Researcher: How does a small protein grip a surface crowded with arginines, whose charged tips sit on greasy stems? The target is a DUF1508 domain-containing protein from Cryobacterium, paired with a 71-residue minibinder.

Target: MSTSASVVFSAFISATDPRLQGWLSHRGNLQANEYASDRVVRSPSSRDSRGETANDRGHAPQAGIWRLLAPNGREIGRSSSVYGAFTVAQTHVLDLQTRVDRMVATTVTGPSAGTHGWVMSVDDISVMTSGRWYGTTSTTKDACAGAREAFRNALVMADARRLMPSGARRPRLPSSTPHLAGSW

Starting binder: MPFTEEQLQEVKDEFPDVDENEIEELMSDAIQYDTEKEAEEEAKFLKEVMGYTDEEIKAYKKLWKLYIKSQ

The predicted pose of the binder on its target:
């Protein structure tokens, strides 16, 4: 098994997936700000060569995220942002890896008594957060420091996992869309 | 990989209504905690905060039990 952490990507095929809503709710409890979402979820520009622009009628834009995993597969961090396309997310992670020394950590109090989380920012824009609540601020700070160091040299995956809502899924067709800059 | 291919397939077969890719996502969640008390609190967090279905929580708990057995 690899001795390096990894960054793995996942996309929610449905914009109404409850797990995406849970992701956004958790982020809201960490008080991650809207600026991170605007910066990294910015749709492919009107200069997108697809010709259809991001105004796909009848298609909700796919939303994707990343997790930072320890070598044993345990999650130790996750994206603050939700991304509209895999290449946007991957490029952002690679860029963030060149800026790790500029990451500023903030611990936050969770919604329940005695719970703590962390948010890591670059230039006041939230970029990575804890995915779990910790019992003390000391444990939270240790986890945050470990996540920063693991992120520095993490292996960044070249593909993404597509997630369908459980129980409602019917096999219709596999994803046949080429892996383009404007999609997951 | 924290689980063998056989263990992963066992979970996929037991929970056919849970998306196979979600089962693979749940592997990371299942190895977060080493005690039953912590695992139950994680299951509650996943259901109440993160929007997981009852079937997904059952799959999570199966994965956690397999993880603990291998310790």
């Amino acid at each position: 098994m690899s001795t390096s952490a990894s960054v793995v990507f996942s996309a929610f095929i449905s914009a109404t997936d409850p797990r995406l809503q849970g992701w956004l709710s958790h982020r809201g409890n960490l008080q991650a700000n809207e600026y991170a979402s605007d910066r990294v979820v910015r749709s492919p520009s009107s200069r997108d060569s697809r010709g259809e622009t991001a105004n796909d009628r009848g298609h909700a834009p796919q939303a994707g995220i990343w997790r930072l995993l320890a070598p044993n597969g345990r999650e130790i961090g996750r994206s603050s942002s939700v991304y509209g396309a895999f290449t946007v997310a991957q490029t952002h992670v690679l860029d963030l890896q060149t800026r790790v020394d500029r990451m500023v950590a903030t611990t936050v109090t969770g919604p329940s008594a005695g719970t703590h989380g962390w948010v890591m920012s670059v230039d006041d824009i939230s970029v990575m957060t804890s995915g779990r609540w910790y019992g003390t601020t000391s444990t939270t700070k240790d986890a945050c420091a470990g996540a920063r160091e693991a992120f520095r040299n993490a292996l960044v995956m070249a593909d993404a996992r597509r997630l369908m809502p459980s129980g409602a899924r019917r096999p219709r067709l596999p994803s046949s869309t080429p892996h383009l800059a404007g999609s997951w | 990989m924290p689980f063998t291919e056989e263990q992963l397939q066992e979970v996929k077969d037991e929970f056919p209504d849970v998306d196979e890719n979600e089962i693979e996502e749940l592997m990371s969640d299942a190895i977060q905690y080493d005690t039953e008390k912590e695992a139950e609190e994680e299951a509650k967090f996943l259901k109440e905060v993160m929007g997981y279905t009852d079937e997904e929580i059952k799959a999570y708990k199966k994965l956690w039990k397999l993880y603990i057995k291998s310790q």

Modeller: Every structure and outcome here is computed, not measured. Each round mutates the baseline, the best binder so far, and is judged against it.

Researcher: Characterise the outcome of V18I+N21M.

Modeller: Predicted binding is greatly impaired, so the baseline stays. Binder Val18, in a loop, grazes target Ser166, while Asn21, in helix 2, rests against target Arg161 and hydrogen-bonds to Arg162's backbone. Methionine lacks that polar amide, but the variant has no reliable pose to explain the loss.

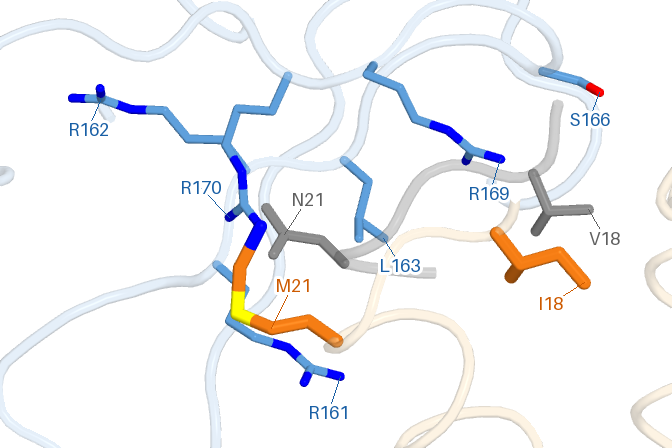
V18I+N21M near target Arg161, Arg162 and Ser166, with old side chains gray, new ones orange and target residues blue. Only one of the repeated predictions is pictured each time, with dashes for its possible hydrogen bonds; the description keeps to bonds found in a majority of the models.

Researcher: How would the binder fare with Q32G?

Modeller: Far better in the prediction, making it the baseline. Loop residue Gln32 lies against target Arg74 and hydrogen-bonds to Arg132 and Glu75's backbone. Glycine hardly reaches the target, but binder Ser28 gains a backbone bond with target Glu75, and binder Phe45 meets target His26. Removing the side chain may let neighbours settle closer.

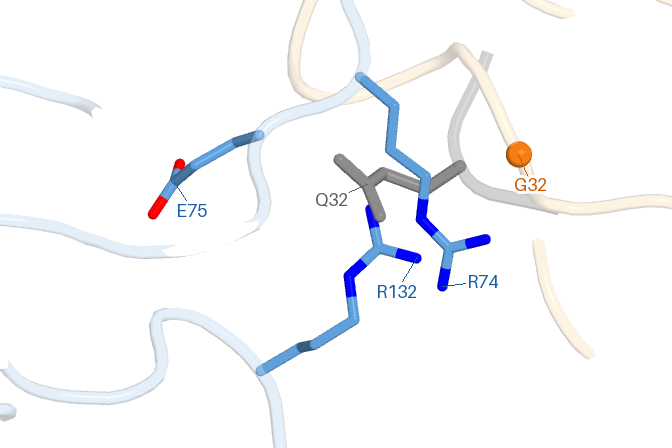
Q32G beside target Arg74, Glu75 and Arg132.

Researcher: Describe D17S+T53S.

Modeller: Improvement, as modelled, and both loop mutations carry forward. Binder Ser17 keeps aspartate's backbone bond to target Gly167. Binder Ser53 brushes target Ser166, where threonine has no steady contact, and binder Ser28 loses its new bond. These contacts don't explain the gain.

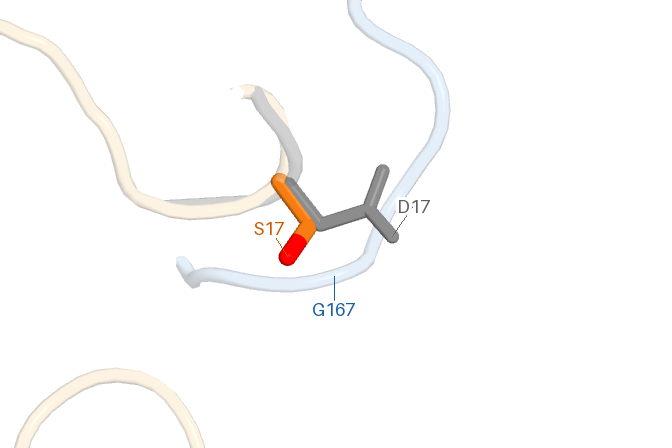
D17S beside target Gly167.

Researcher: Is binding lost with E22F+F45E?

Modeller: No, predicted binding improves, and both join the baseline. In helix 2, Phe22 trades glutamate's salt bridge with target Arg19 for packing against Arg19 and Leu163, plausibly suiting their hydrocarbon surfaces. In helix 3, Glu45 replaces phenylalanine's packing against target His26 and Trp133 with a hydrogen bond to Trp133. Either mutation could be responsible.

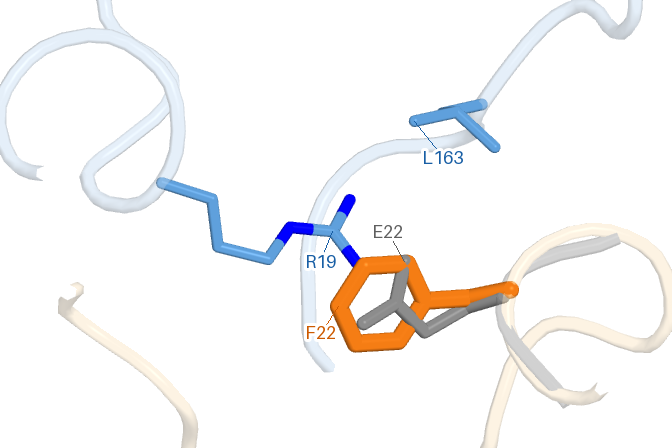
E22F beside target Arg19 and Leu163.

Researcher: How does binding shift, if at all, with F22W+E45Y?

Modeller: No real shift is predicted, so neither is kept. Binder Trp22 adds target Phe12 to phenylalanine's partners. Binder Tyr45 keeps the bond to target Trp133, adds bonds to His26 and Asn29, and lies against both rings. Binder Glu25, though, loses touch with target Leu163. Extra contacts need not help.

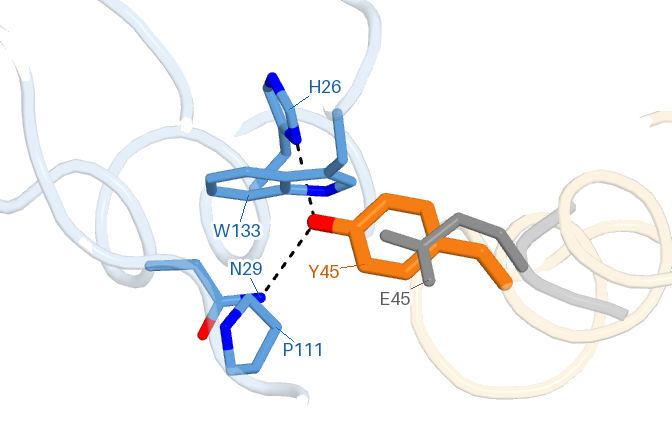
E45Y among target His26, Asn29 and Trp133.

Researcher: Does N21D weaken or strengthen binding?

Modeller: Neither; computed binding is steady, and Asn21 stays. Aspartate remains against target Arg161 but exchanges the bond to Arg162's backbone for a salt bridge with Arg170, perhaps an even trade.

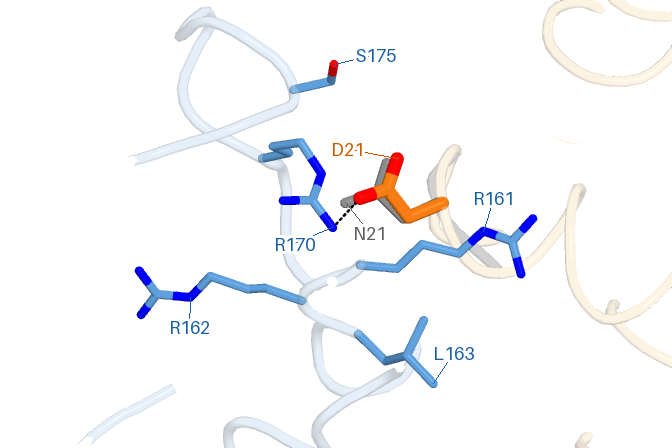
N21D near target Arg161, Arg162 and Arg170.

Researcher: What is the outcome of E25L+I31F?

Modeller: Severely impaired binding is predicted, and both are dropped. Glu25, in helix 2, forms salt bridges with target Arg67 and Arg161 and a hydrogen bond with Ser10; leucine cannot. In the following loop, Phe31 loses isoleucine's contact with target Asn72, while its backbone bonds to Arg132. Binder Asp19 and Glu24 also lose interactions. The blame cannot be divided.

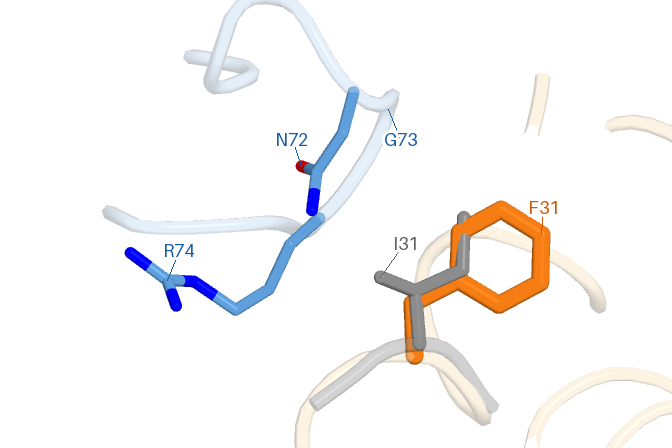
I31F beside target Asn72, Gly73 and Arg74.

Researcher: How would P16Q+F22Y compare with the baseline?

Modeller: Likely on par, so the baseline holds. Neither residue at binder loop position 16 makes steady contact. Binder Tyr22 keeps phenylalanine's packing, reaches target Met164 and hydrogen-bonds to target Asp17, without evident benefit from its hydroxyl.

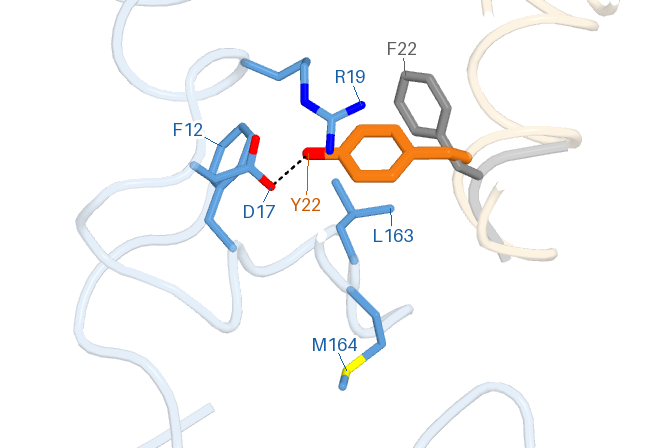
F22Y among target Asp17, Arg19, Leu163 and Met164.

Researcher: A verdict on S28Q+G32Y?

Modeller: Decline, by prediction, so neither is adopted. Binder Gln28 swaps serine's bond to the target Gly73 backbone for contact with Leu69. Binder Tyr32 leans on target Arg74 and Arg132, which glycine only skims. New salt bridges reach Arg132, but binder Glu25 and Asp29 each lose a link to target Arg67. The added bulk may displace helix 2.

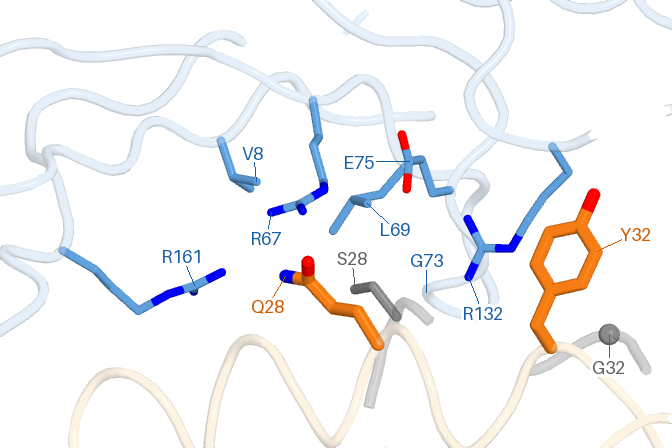
S28Q+G32Y near target Arg67, Leu69, Gly73 and Arg132.

Researcher: Does S17T+E25V cost any binding?

Modeller: No, modelled binding is preserved, though the baseline stays. Binder Thr17, like serine, grazes target Gly167 and Ala168. Binder Val25 simply rests against target Arg67, giving up glutamate's polar network. That network thus seems dispensable, and its loss alone is unlikely to explain E25L+I31F.

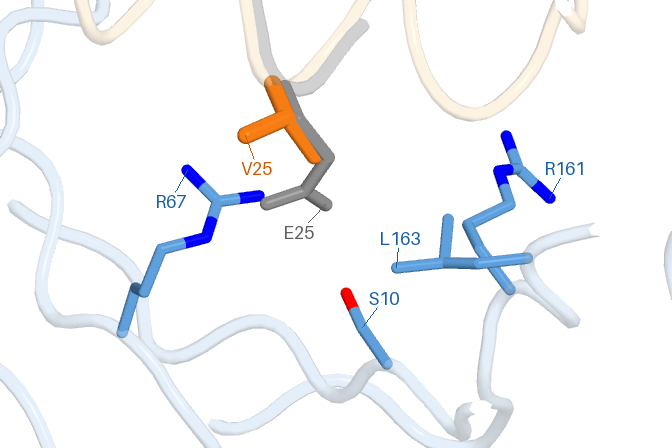
E25V among target Ser10, Arg67, Arg161 and Leu163.

Researcher: Does binding move with Y33T?

Modeller: Not appreciably in the prediction, and Tyr33 remains. This binder loop position switches from packing against target Arg132 to hydrogen-bonding with it, so the ring appears optional.

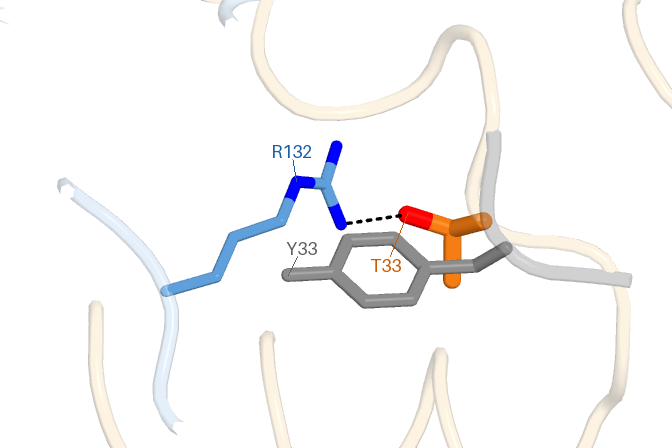
Y33T beside target Arg132.

Researcher: Does E56M strengthen or weaken binding?

Modeller: It sharply weakens predicted binding and is discarded. Glu56, in helix 4, forms a salt bridge with target Arg19. Methionine touches that arginine but cannot balance its charge. The pose shifts, and binder Glu24 loses its packing against target Arg161, suggesting that the Glu56 bridge anchors the binder.

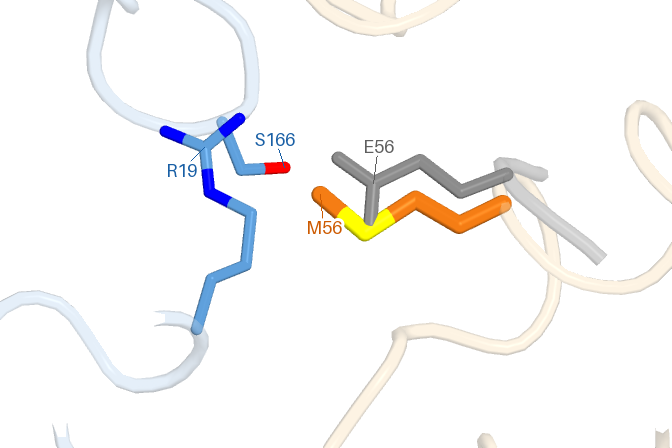
E56M near target Arg19 and Ser166.

Researcher: Characterise P2M+F22M.

Modeller: Expected binding is essentially unchanged, and the baseline stands. Near the binder's N-terminus, Met2 settles against target Asn72, which proline only brushes. Binder Met22 keeps target Arg19 but loses Leu163, so an aromatic ring may be unnecessary.

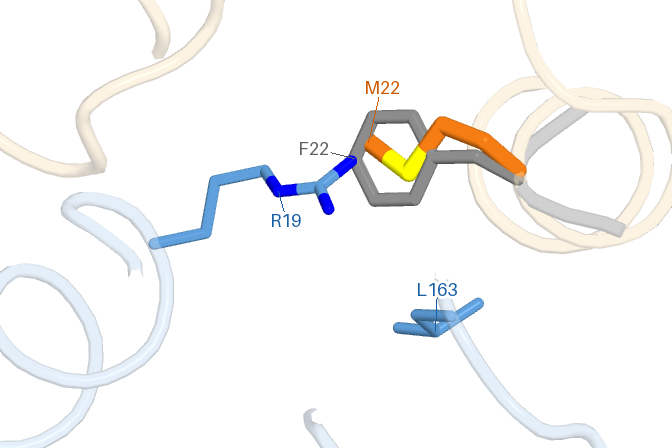
F22M beside target Arg19 and Leu163.

Researcher: Were the binder to carry D29Y+I31T, how would it fare?

Modeller: Far worse, as computed, so both are rejected. Asp29, in helix 2, pairs with target Arg67 despite the nearby negative Glu75; tyrosine instead hydrogen-bonds to target Arg78. Binder Thr31 bonds through its backbone to target Arg74 but loses isoleucine's packing across Asn72, Gly73 and Arg74. Either loss could matter.

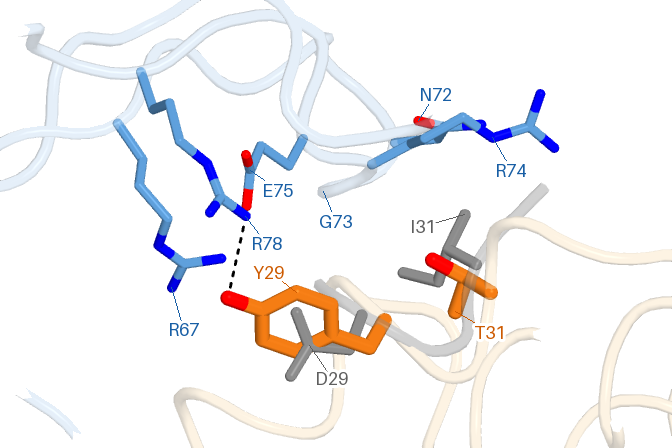
D29Y+I31T near target Arg67, Asn72, Arg74 and Arg78.

Researcher: What effect has E24Q+V49A?

Modeller: None, by prediction, and neither carries forward. Gln24, in helix 2, loses the salt bridge to target Arg161 but still lies against it. Ala49, in helix 3, sheds valine's faint contacts with target Ser25, His26 and Asn29. Neither the charge nor the bulk looks essential.

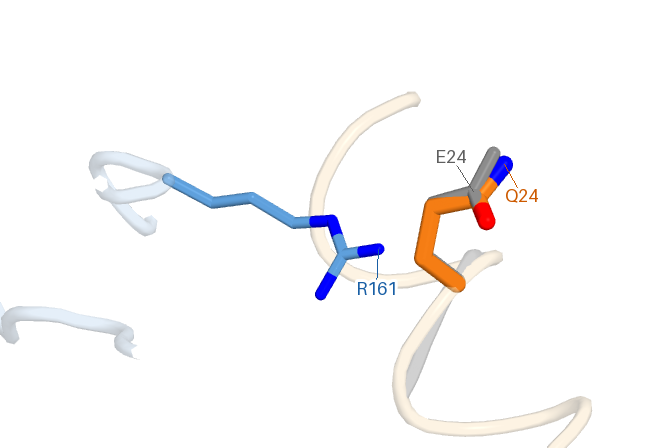
E24Q beside target Arg161.

Researcher: Is binding lost with E20R+E24A?

Modeller: Yes, predicted binding falls steeply, so the baseline stays. Binder Glu20 only grazes target Pro171, while binder Glu24 pairs with target Arg161. Removing two acids and adding an arginine may suit this basic surface poorly, but without a trustworthy pose that is conjecture.

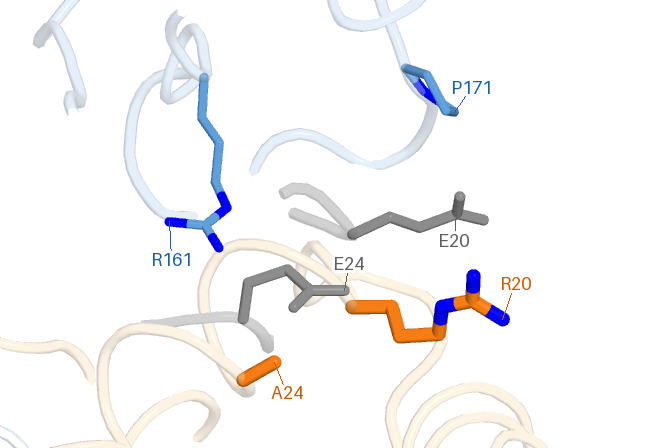
E20R+E24A laid onto the baseline's pose, near target Arg161 and Pro171.

Researcher: How does binding shift, if at all, with E20D+N21Q?

Modeller: It stays about level in the prediction, and neither is kept. Binder Asp20 loses the faint touch on target Pro171. Binder Gln21 preserves asparagine's contacts with target Arg161 and Arg162 and adds Arg170, so a longer amide appears to fit.

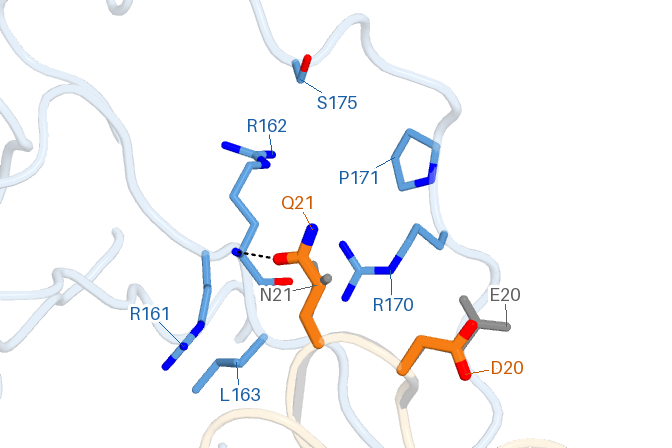
E20D+N21Q near target Arg161, Arg162, Arg170 and Pro171.

Researcher: Which design is best overall?

Modeller: The one carrying D17S+E22F+Q32G+F45E+T53S. Its interface is confidently modelled, and its predicted binding is far better than the starting binder's.

Final binder: MPFTEEQLQEVKDEFPSVDENFIEELMSDAIGYDTEKEAEEEAKELKEVMGYSDEEIKAYKKLWKLYIKSQ

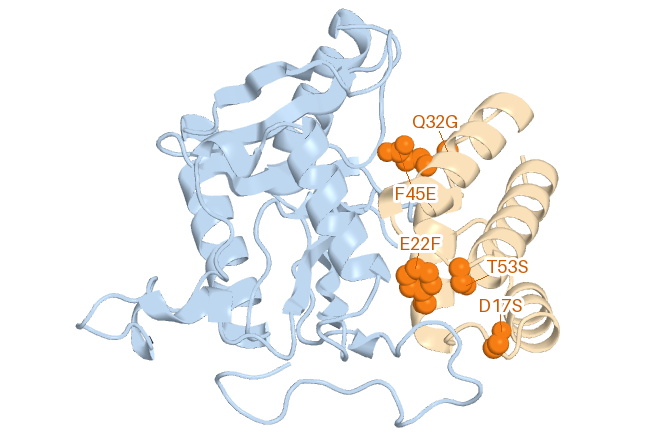
The final complex, with the target pale blue, the binder pale orange and mutated side chains as orange spheres.

Researcher: What does this target want from a binder?

Modeller: The predictions most clearly favor an acid at binder position 56, facing target Arg19, and glycine at 32, beside target Arg74. Single mutations support both.

Paired mutations suggest keeping binder Ser28 small, Asp29 acidic for target Arg67, and Ile31 aliphatic against the target's Asn72 loop. Binder Phe22 with Glu45 is favored, as is Ser17 with Ser53, though position 22 accepts other large, mostly nonpolar residues. Binder position 21 accepts an amide or acid, 24 glutamine, 25 valine and 33 threonine. Binder Asp19, Met50 and Tyr52 also line the interface, meeting target Met164, Trp23 and Arg19 respectively, but are untested.

The predictions argue against removing the charge at 56, adding bulk at 28 and 32 together, and the pairs V18I+N21M, E25L+I31F, D29Y+I31T and E20R+E24A.